# Mutating a nanobody against a C_GCAxxG_C_C family protein

The target is a C_GCAxxG_C_C family protein from Bacteroidales.

Target sequence: MSNIILPENFSPQERAQKAMNLFKQGYNCTQSVVLAFADVLESSGLADEQLLKIIGSGFGGGMGRLREVCGAFSACTMMAGFISPADVPADMTARKSNYAIVQEFAEQFKNANGGSIVCRELLGLGRQSQVESPAPSERTPDYYRKRPCVQIIGEAARIIAQKMISD

Starting nanobody, numbered sequentially along the chain: QLQLVESGGGLVQPGGSLRLSCEASGFISSILDMYWYRQAPGKQRELVAFILDNGYTNYADSVKGRFTISRDNAKNTVYLQMNSLRPEDTAIYYCVTEIYENFKLYYYWGKGTPVTVSS

The predicted pose of the binder on its target:
């Protein structure tokens, strides 16, 4: 059972906006989505903002620019842990419940974002035989205009927030 | 309906200053992220600066240190202070906002205010 306590003005639209604004400030996709809920997680005693920034660091660019799982979806899976933790190894019911939420998030994410949870597919990038440079992409106006990341981040935060309200 | 009106453009000599204003009216609840774009003759529009609802600001490298974006919440107005102007700053300057409604992003643009920097 989750210990999450929602503030009075909590809404999916407001949380999606918060996540998108965090991304515009330079956070990666995973950090942006998870940090949109940092106040709720902190007030519920589950995590602090600095820890969330640290843990989310490696997930940008589809896991460190490997262009694998989308960082916004990785944030959904991290949040599933706070919503429905499977923190006791022998508790197979909790593990099943957590995985069910992750699969529910995956279906909703795919439906909202063109059928994929993979960064390179969402960005229209081909599969690469070589690992990209670890240097992050420059955040120019063309970066935001040509990439669907802002909308994807908003959709991830909406999905998470709607789940939190329904529980 | 949300309307954005820019003002403050004009002709100025190199090294001079101008202050652009963007007044938002008719919007439904709250604002906020405001962007300044510019389009020089024969070029594509480019982002110049923005200010988010929480006050975070960002600038294009070409204007950093010379331009300052700010807001006056009491007047629903965003400003772009442009100092040390150069001929390459000549452009039409547009105020833009991004609204997230019904889980969709919408963009609203002002009509633009022309800025000419020449001797």
């Amino acid at each position: 059972m989750s210990n999450i306590i929602l503030p009075e003005n909590f809404s999916p639209q407001e949380r999606a906006q918060k996540a998108m604004n965090l991304f515009k400030q330079g956070y990666n996709c995973t950090q942006s989505v998870v940090l949109a809920f940092a106040d709720v997680l902190e007030s519920s005693g589950l995590a602090d903002e600095q820890l969330l920034k640290i843990i989310g660091s490696g997930f940008g660019g589809g896991m460190g620019r490997l262009r694998e799982v989308c960082g916004a979806f990785s944030a959904c899976t991290m949040m599933a842990g706070f919503i429905s933790p499977a923190d006791v190894p022998a508790d197979m019911t909790a593990r099943k419940s957590n995985y069910a939420i992750v699969q529910e998030f995956a279906e909703q994410f795919k439906n909202a974002n063109g059928g994929s949870i993979v960064c390179r597919e969402l960005l229209g990038l081909g599969r690469q035989s070589q690992v990209e440079s670890p240097a992050p992409s420059e955040r120019t106006p063309d970066y935001y205009r040509k990439r669907p990341c802002v909308q994807i981040i908003g959709e991830a935060a909406r999905i998470i927030a709607q789940k939190m309200i329904s529980d | 309906q949300l309307q954005l009106v820019e003002s403050g453009g004009g002709l100025v000599q190199p090294g001079g200053s101008l202050r652009l204003s963007c007044e938002a009216s008719g919007f439904i609840s709250s604002i906020l992220d405001m962007y300044w774009y510019r389009q020089a003759p024969g070029k594509q529009r480019e982002l110049v600066a923005f200010i988010l609802d929480n006050g975070y600001t960002n600038y294009a490298d070409s204007v950093k240190g010379r331009f300052t974006i700010s807001r006056d919440n009491a007047k629903n107005t965003v400003y772009l202070q442009m100092n040390s102007l150069r001929p390459e700053d000549t452009a039409i300057y547009y105020c833009v906002t991004e609204i997230y409604e019904n889980f969709k992003l919408y963009y609203y643009w002002g009509k633009g205010t022309p800025v000419t920097v020449s001797s």

All structures and changes in binding described here are computed predictions, not measurements.

## Candidate 1: D33N

The nanobody's Asp33, in CDR1, forms a salt bridge with the target's Lys24. Variant D33N shows a predicted gain in affinity and becomes the parent sequence, the best design so far and the basis for the next mutation.

Asn33 gives up the salt bridge and hydrogen-bonds to target Asn21. Elsewhere, binder Tyr100 picks up target Gln17, while binder Leu105 stops packing against target Gln151. A neutral amide, which can both donate and accept hydrogen bonds, may suit this spot better than a charge.

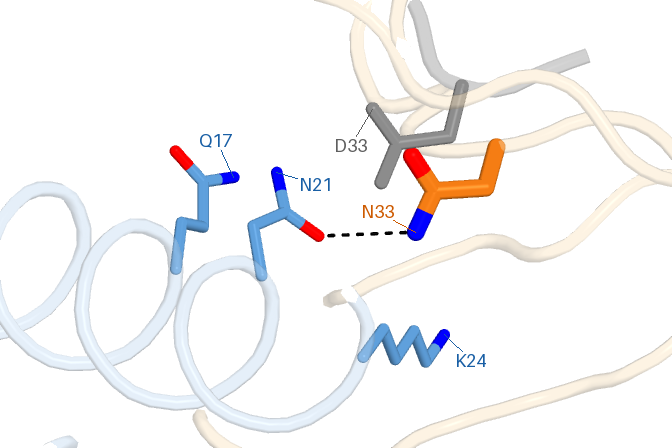
D33N, with the old side chain in gray, the new one in orange and target Gln17, Asn21 and Lys24 in blue. Throughout, dashed lines are the polar contacts of just the one model drawn; the text follows the consensus of the predictions, so the two can differ.

## Candidate 2: Y100S, F103D and L105F

In CDR3, Tyr100 lies against target Gln13, Ala16, Gln17 and Met20. Phe103 rests on target Pro12, Gln13 and Arg158, and Leu105 on target Met20 and Val150. With Y100S, F103D and L105F, the modelled interaction is far weaker than that of the parent sequence, which stays.

No reliable binding pose emerges. Replacing two aromatic rings with small polar groups probably removes important packing, though the three effects cannot be separated here.

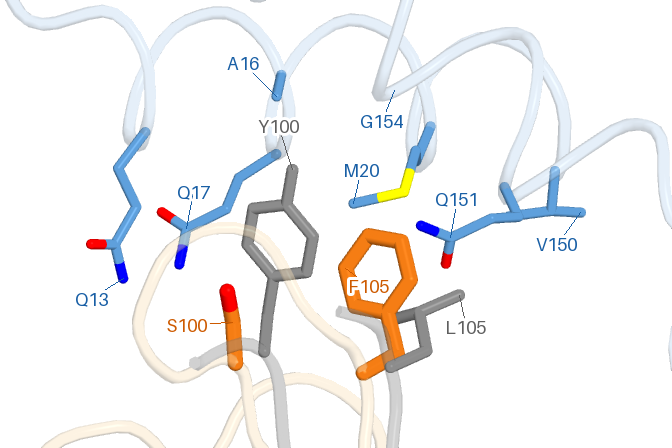
Y100S and L105F overlaid on the parent's pose, near target Gln13, Met20 and Val150.

## Candidate 3: Y56N, Y100I and K104S

Consider Y56N, Y100I and K104S together. Tyr56, in CDR2, leans on target Gln25. In CDR3, Tyr100 covers the target helix from Gln13 to Met20, and Lys104 only grazes target Gln151. The combination is predicted to hurt binding severely and is dropped.

The variant cannot be placed on the target with confidence. Losing the tyrosines seems a likelier cause than losing the peripheral lysine.

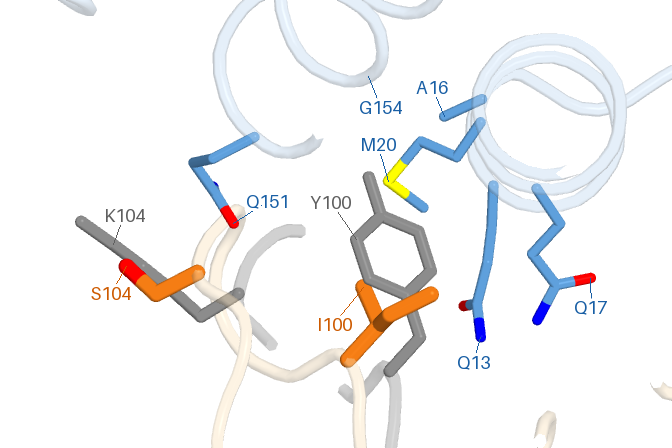
Y100I and K104S overlaid on the parent's pose, near target Gln13, Met20 and Gln151.

## Candidate 4: L32K

Leu32, in CDR1, sits against target Gln17. L32K is predicted to be roughly binding-neutral, and the parent sequence keeps its leucine.

Lys32 makes no lasting contact with the target. Since the leucine's contact disappears at no evident cost, it probably contributes little.

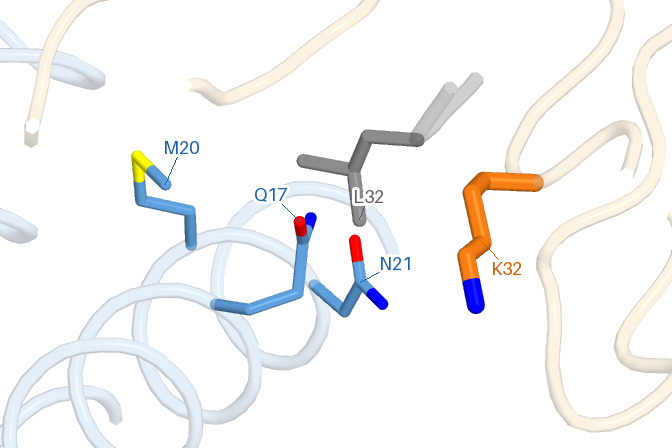
L32K beside target Gln17, Met20 and Asn21.

## Candidate 5: L52H

Leu52, in CDR2, nestles among target Asn21, Lys24 and Gln25. Variant L52H shows a large loss in computed affinity and is set aside.

There is no dependable pose to inspect. The three target residues have polar tips, but their carbon stems offer a nonpolar surface, which leucine may fit better than a flat, polar histidine does.

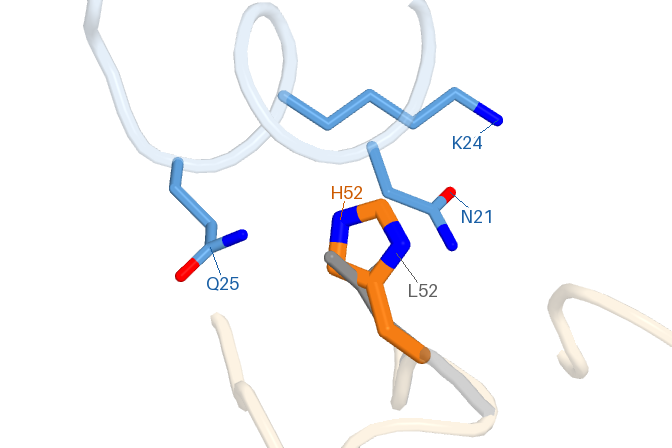
L52H overlaid on the parent's pose, with target Asn21, Lys24 and Gln25.

## Candidate 6: Y56R

Y56R replaces the CDR2 tyrosine that lies against target Gln25. The predicted interaction loses strength against the parent sequence, so Tyr56 stays.

Arg56 still packs against Gln25, so the contacts alone do not explain the loss. Perhaps an uncharged ring gives the glutamine's amide a better surface than a flexible, charged chain does.

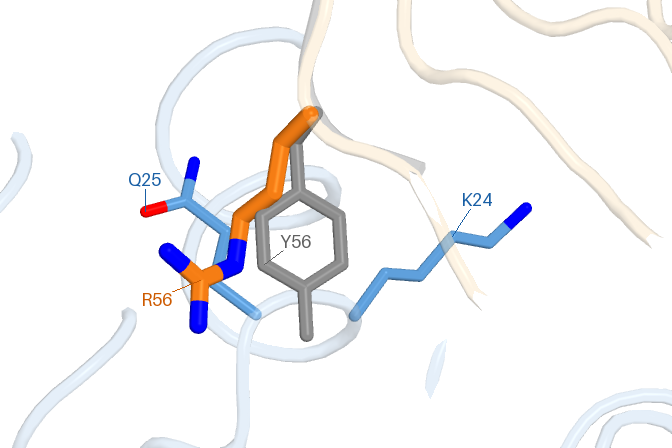
Y56R beside target Lys24 and Gln25.

## Candidate 7: F103L

Now take F103L. Phe103, in CDR3, contacts target Pro12, Gln13 and Arg158 and makes a backbone hydrogen bond to target Gln151. The mutation is expected to hurt binding badly and is not kept.

The variant has no well-defined pose. Hydrophobicity alone appears insufficient here. An aromatic face can stack against proline and arginine in a way that a smaller, branched leucine cannot.

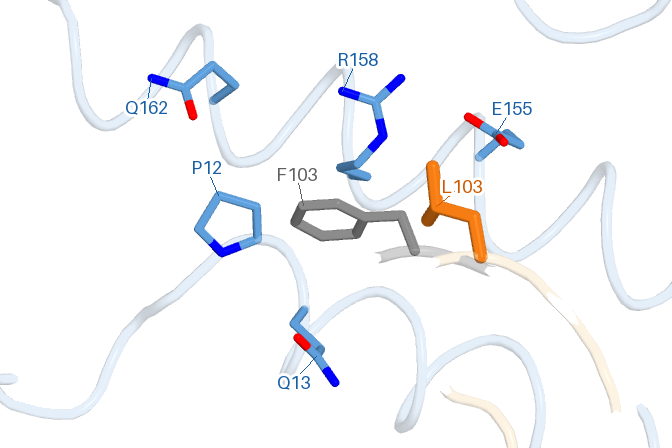
F103L with target Pro12, Gln13, Glu155, Arg158 and Gln162.

## Candidate 8: F50P, Y59V and E98D

In CDR2, Phe50 brushes target Lys24 and Tyr59 has no stable target contact. Glu98, in CDR3, forms a salt bridge with that same lysine. Together, F50P, Y59V and E98D are a predicted loss for binding, and the parent sequence stands.

Asp98 keeps the salt bridge, while Pro50 and Val59 make no steady contact. The nanobody shifts, separating its Leu47 from target Pro141 and its Leu52 from target Lys24. Proline may distort the backbone, or the shorter acid may pull the binder out of position, but neither is tested alone.

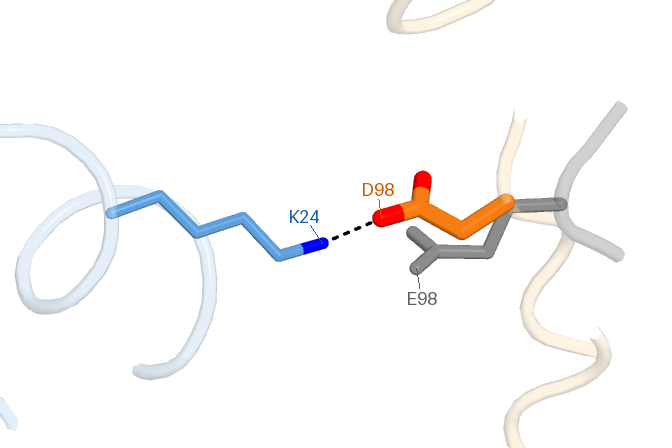
E98D beside target Lys24.

## Candidate 9: L32Y, F50M and Y56E

Binder Leu32 touches target Gln17, binder Phe50 just reaches target Lys24, and binder Tyr56 rests on target Gln25. The variant carrying L32Y, F50M and Y56E shows a gain in predicted affinity and becomes the parent sequence.

The pose shifts. Tyr32 lies across target Gln17, Met20 and Asn21, hydrogen-bonding to Asn21 and to the backbone of Gln17. Met50 settles against target Lys24, while Glu56 hardly meets target Gln25. The tyrosine's new contacts are a plausible source of the gain, but this candidate alone cannot assign credit.

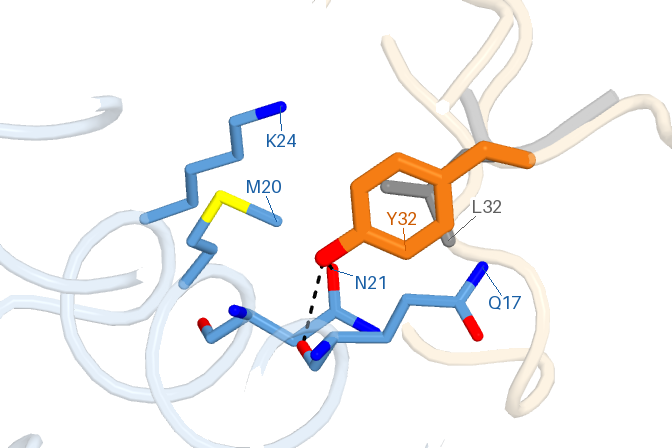
L32Y with target Gln17, Met20, Asn21 and Lys24.

## Candidate 10: Y100W

Y100W enlarges the CDR3 residue that covers target Gln13, Ala16, Gln17 and Met20 and makes a backbone hydrogen bond to Gln13. The computed interaction loses much of its strength, and the parent sequence is retained.

No convincing pose is found. Tryptophan is aromatic too, so size and shape probably matter here, and its double ring may not fit along the helix.

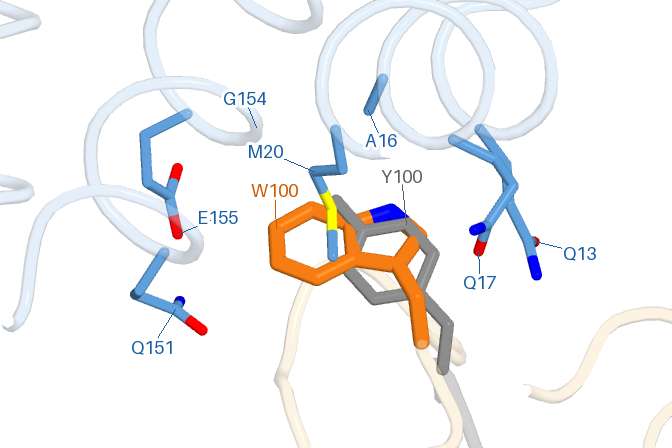
Y100W among target residues including Gln13, Ala16, Gln17 and Met20.

## Candidate 11: M50F

Let's look at M50F, which restores the starting residue where binder Met50 packs against target Lys24. It leaves predicted binding about the same, and Met50 remains in the parent sequence.

Phe50 now packs against Lys24 as well, so either hydrophobic side chain seems adequate. This suggests that F50M contributes little to the gain in candidate 9.

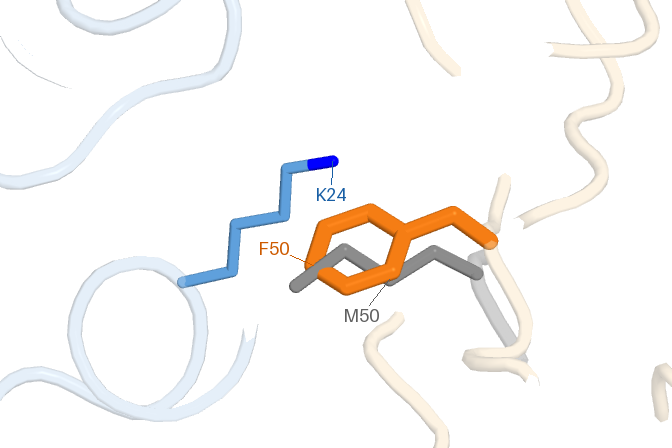
M50F beside target Lys24.

## Candidate 12: L52Q, Y100L and L105N

In this parent sequence, Leu52 contacts target Asn21 and Gln25, Tyr100 spans the target helix from Gln13 to Met20, and Leu105 meets target Met20 and Val150. Combined, L52Q, Y100L and L105N are a large loss for modelled binding and are discarded.

The variant's placement is uncertain. Two leucines turn polar and a ring disappears, which likely erodes nonpolar packing, though no single mutation can be blamed.

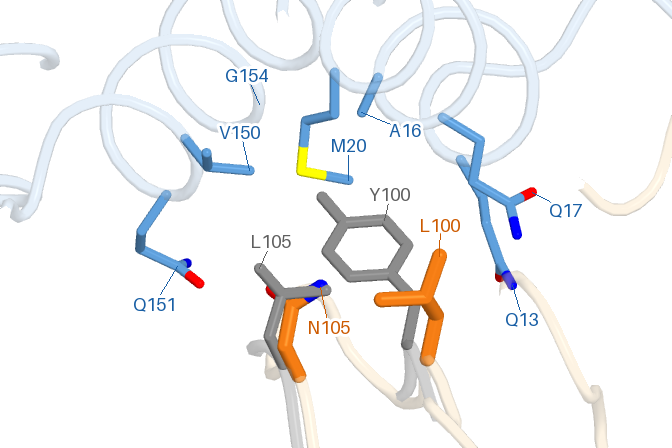
Y100L and L105N overlaid on the parent's pose, near target Ala16, Met20 and Val150.

## Candidate 13: F103L

F103L is now made in the parent sequence from candidate 9, where Phe103 still sits on target Pro12, Gln13 and Arg158. The variant shows a steep loss in predicted affinity and is rejected.

Again no trustworthy pose results. The same outcome in two backgrounds strengthens the inference that this site needs the ring.

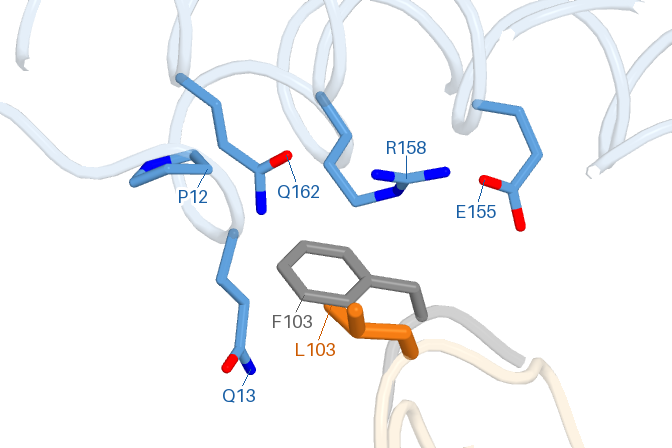
F103L overlaid on the parent's pose, near target Pro12, Gln13 and Arg158.

## Candidate 14: N33A

N33A removes the CDR1 amide that hydrogen-bonds to target Asn21. The interaction is predicted to be far weaker than that of the parent sequence, so Asn33 stays.

Ala33 only skims target Lys24, and the nanobody moves. Its Tyr32 loses both packing and a hydrogen bond with target Gln17, and its Met50 leaves Lys24. New contacts, from binder Tyr37 and Tyr107 to target Arg145 and from binder Asp53 to Gln17, do not compensate. The benefit of D33N therefore seems to involve the amide itself, beyond the removal of a charge.

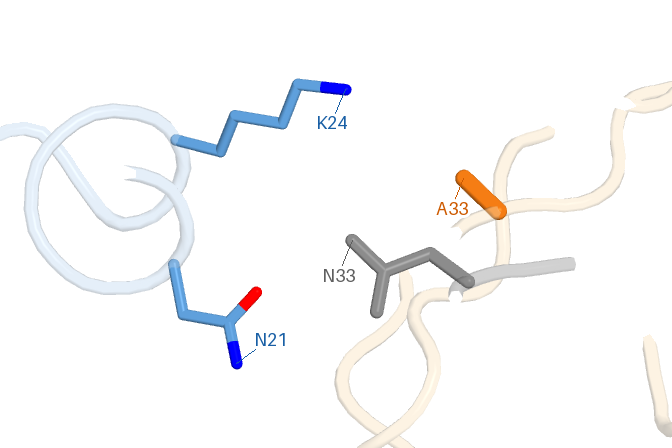
N33A beside target Asn21 and Lys24.

## Candidate 15: E56Y

Let's turn to E56Y, which returns tyrosine to CDR2 where Glu56 makes only glancing contact with target Gln25. It is predicted to help binding and joins the parent sequence.

Tyr56 packs against Gln25, and binder Asn54 gains a hydrogen bond to that glutamine, although binder Leu52 loses touch with it. As with Y56R, the ring appears preferable to a charged chain. Candidate 9 thus probably improves in spite of Y56E, showing how a favorable combination can hide a costly mutation.

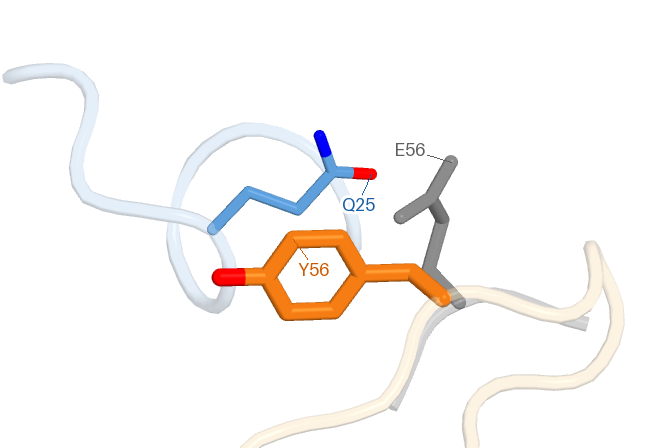
E56Y beside target Gln25.

## Candidate 16: Y32I

Tyr32, in CDR1, covers target Gln17, Met20 and Asn21 and hydrogen-bonds to both Gln17 and Asn21. Y32I is a large predicted loss for binding and is not carried forward.

Ile32 keeps only the packing against Gln17. Binder Asn54 loses its hydrogen bond to target Gln25, binder Tyr37 meets target Arg145, and binder Asp61 comes close to the like-charged target Glu138. Tyrosine likely offers a pairing of broad surface and hydroxyl group that isoleucine, leucine and lysine all lack.

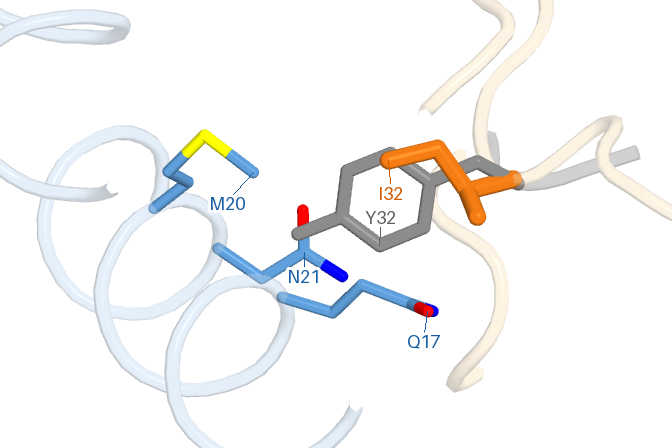
Y32I with target Gln17, Met20 and Asn21.

## Candidate 17: F103E

F103E puts an acid in place of the CDR3 ring that rests on target Pro12, Gln13 and Arg158. The variant shows a large drop in computed affinity, leaving the parent sequence unchanged.

No pose can be assigned with confidence. Glutamate could in principle pair with Arg158, but a complementary charge apparently cannot replace aromatic packing.

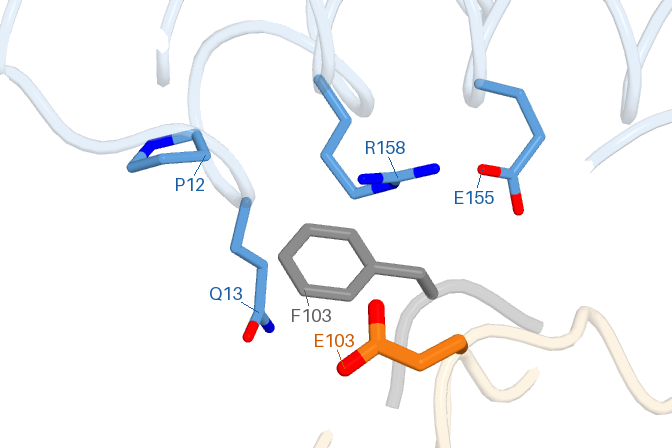
F103E overlaid on the parent's pose, with target Pro12, Gln13, Glu155 and Arg158.

## What the predictions favor

The best design is candidate 15, which differs from the start by L32Y, D33N and F50M. It is predicted to bind far better than the starting nanobody, and its interface is modelled with confidence.

Final sequence: QLQLVESGGGLVQPGGSLRLSCEASGFISSIYNMYWYRQAPGKQRELVAMILDNGYTNYADSVKGRFTISRDNAKNTVYLQMNSLRPEDTAIYYCVTEIYENFKLYYYWGKGTPVTVSS

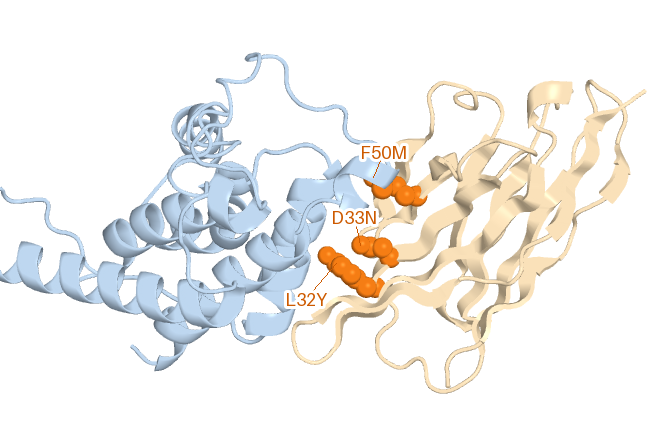
The final complex, with the target in pale blue, the binder in pale orange and the L32Y, D33N and F50M side chains as orange spheres.

The predictions favor a binder that covers the target's helical face from Pro12 to Gln25. In CDR3, that means tyrosine at 100 along the helix and phenylalanine at 103 against target Pro12 and Arg158. In CDR1, they favor tyrosine at 32 and asparagine at 33, both hydrogen-bonded to target Asn21. In CDR2, they favor leucine at 52 and tyrosine at 56, the latter against target Gln25, while position 50 accepts methionine or phenylalanine.

The modelled interface also uses binder Tyr35 and Glu98 to hold target Lys24, binder Leu105 to cover target Met20 and Val150, and framework Tyr37 and Leu47 to meet target Pro141. None of these is mutated alone, so their individual importance is less certain.

The predictions argue against shrinking or charging binder position 103, enlarging 100, placing histidine at 52 or a charge at 56, and removing the hydrogen-bonding groups at 32 and 33. Although this target surface is rich in polar residues, they favor meeting it with well-fitted rings and neutral hydrogen bonds over added charge.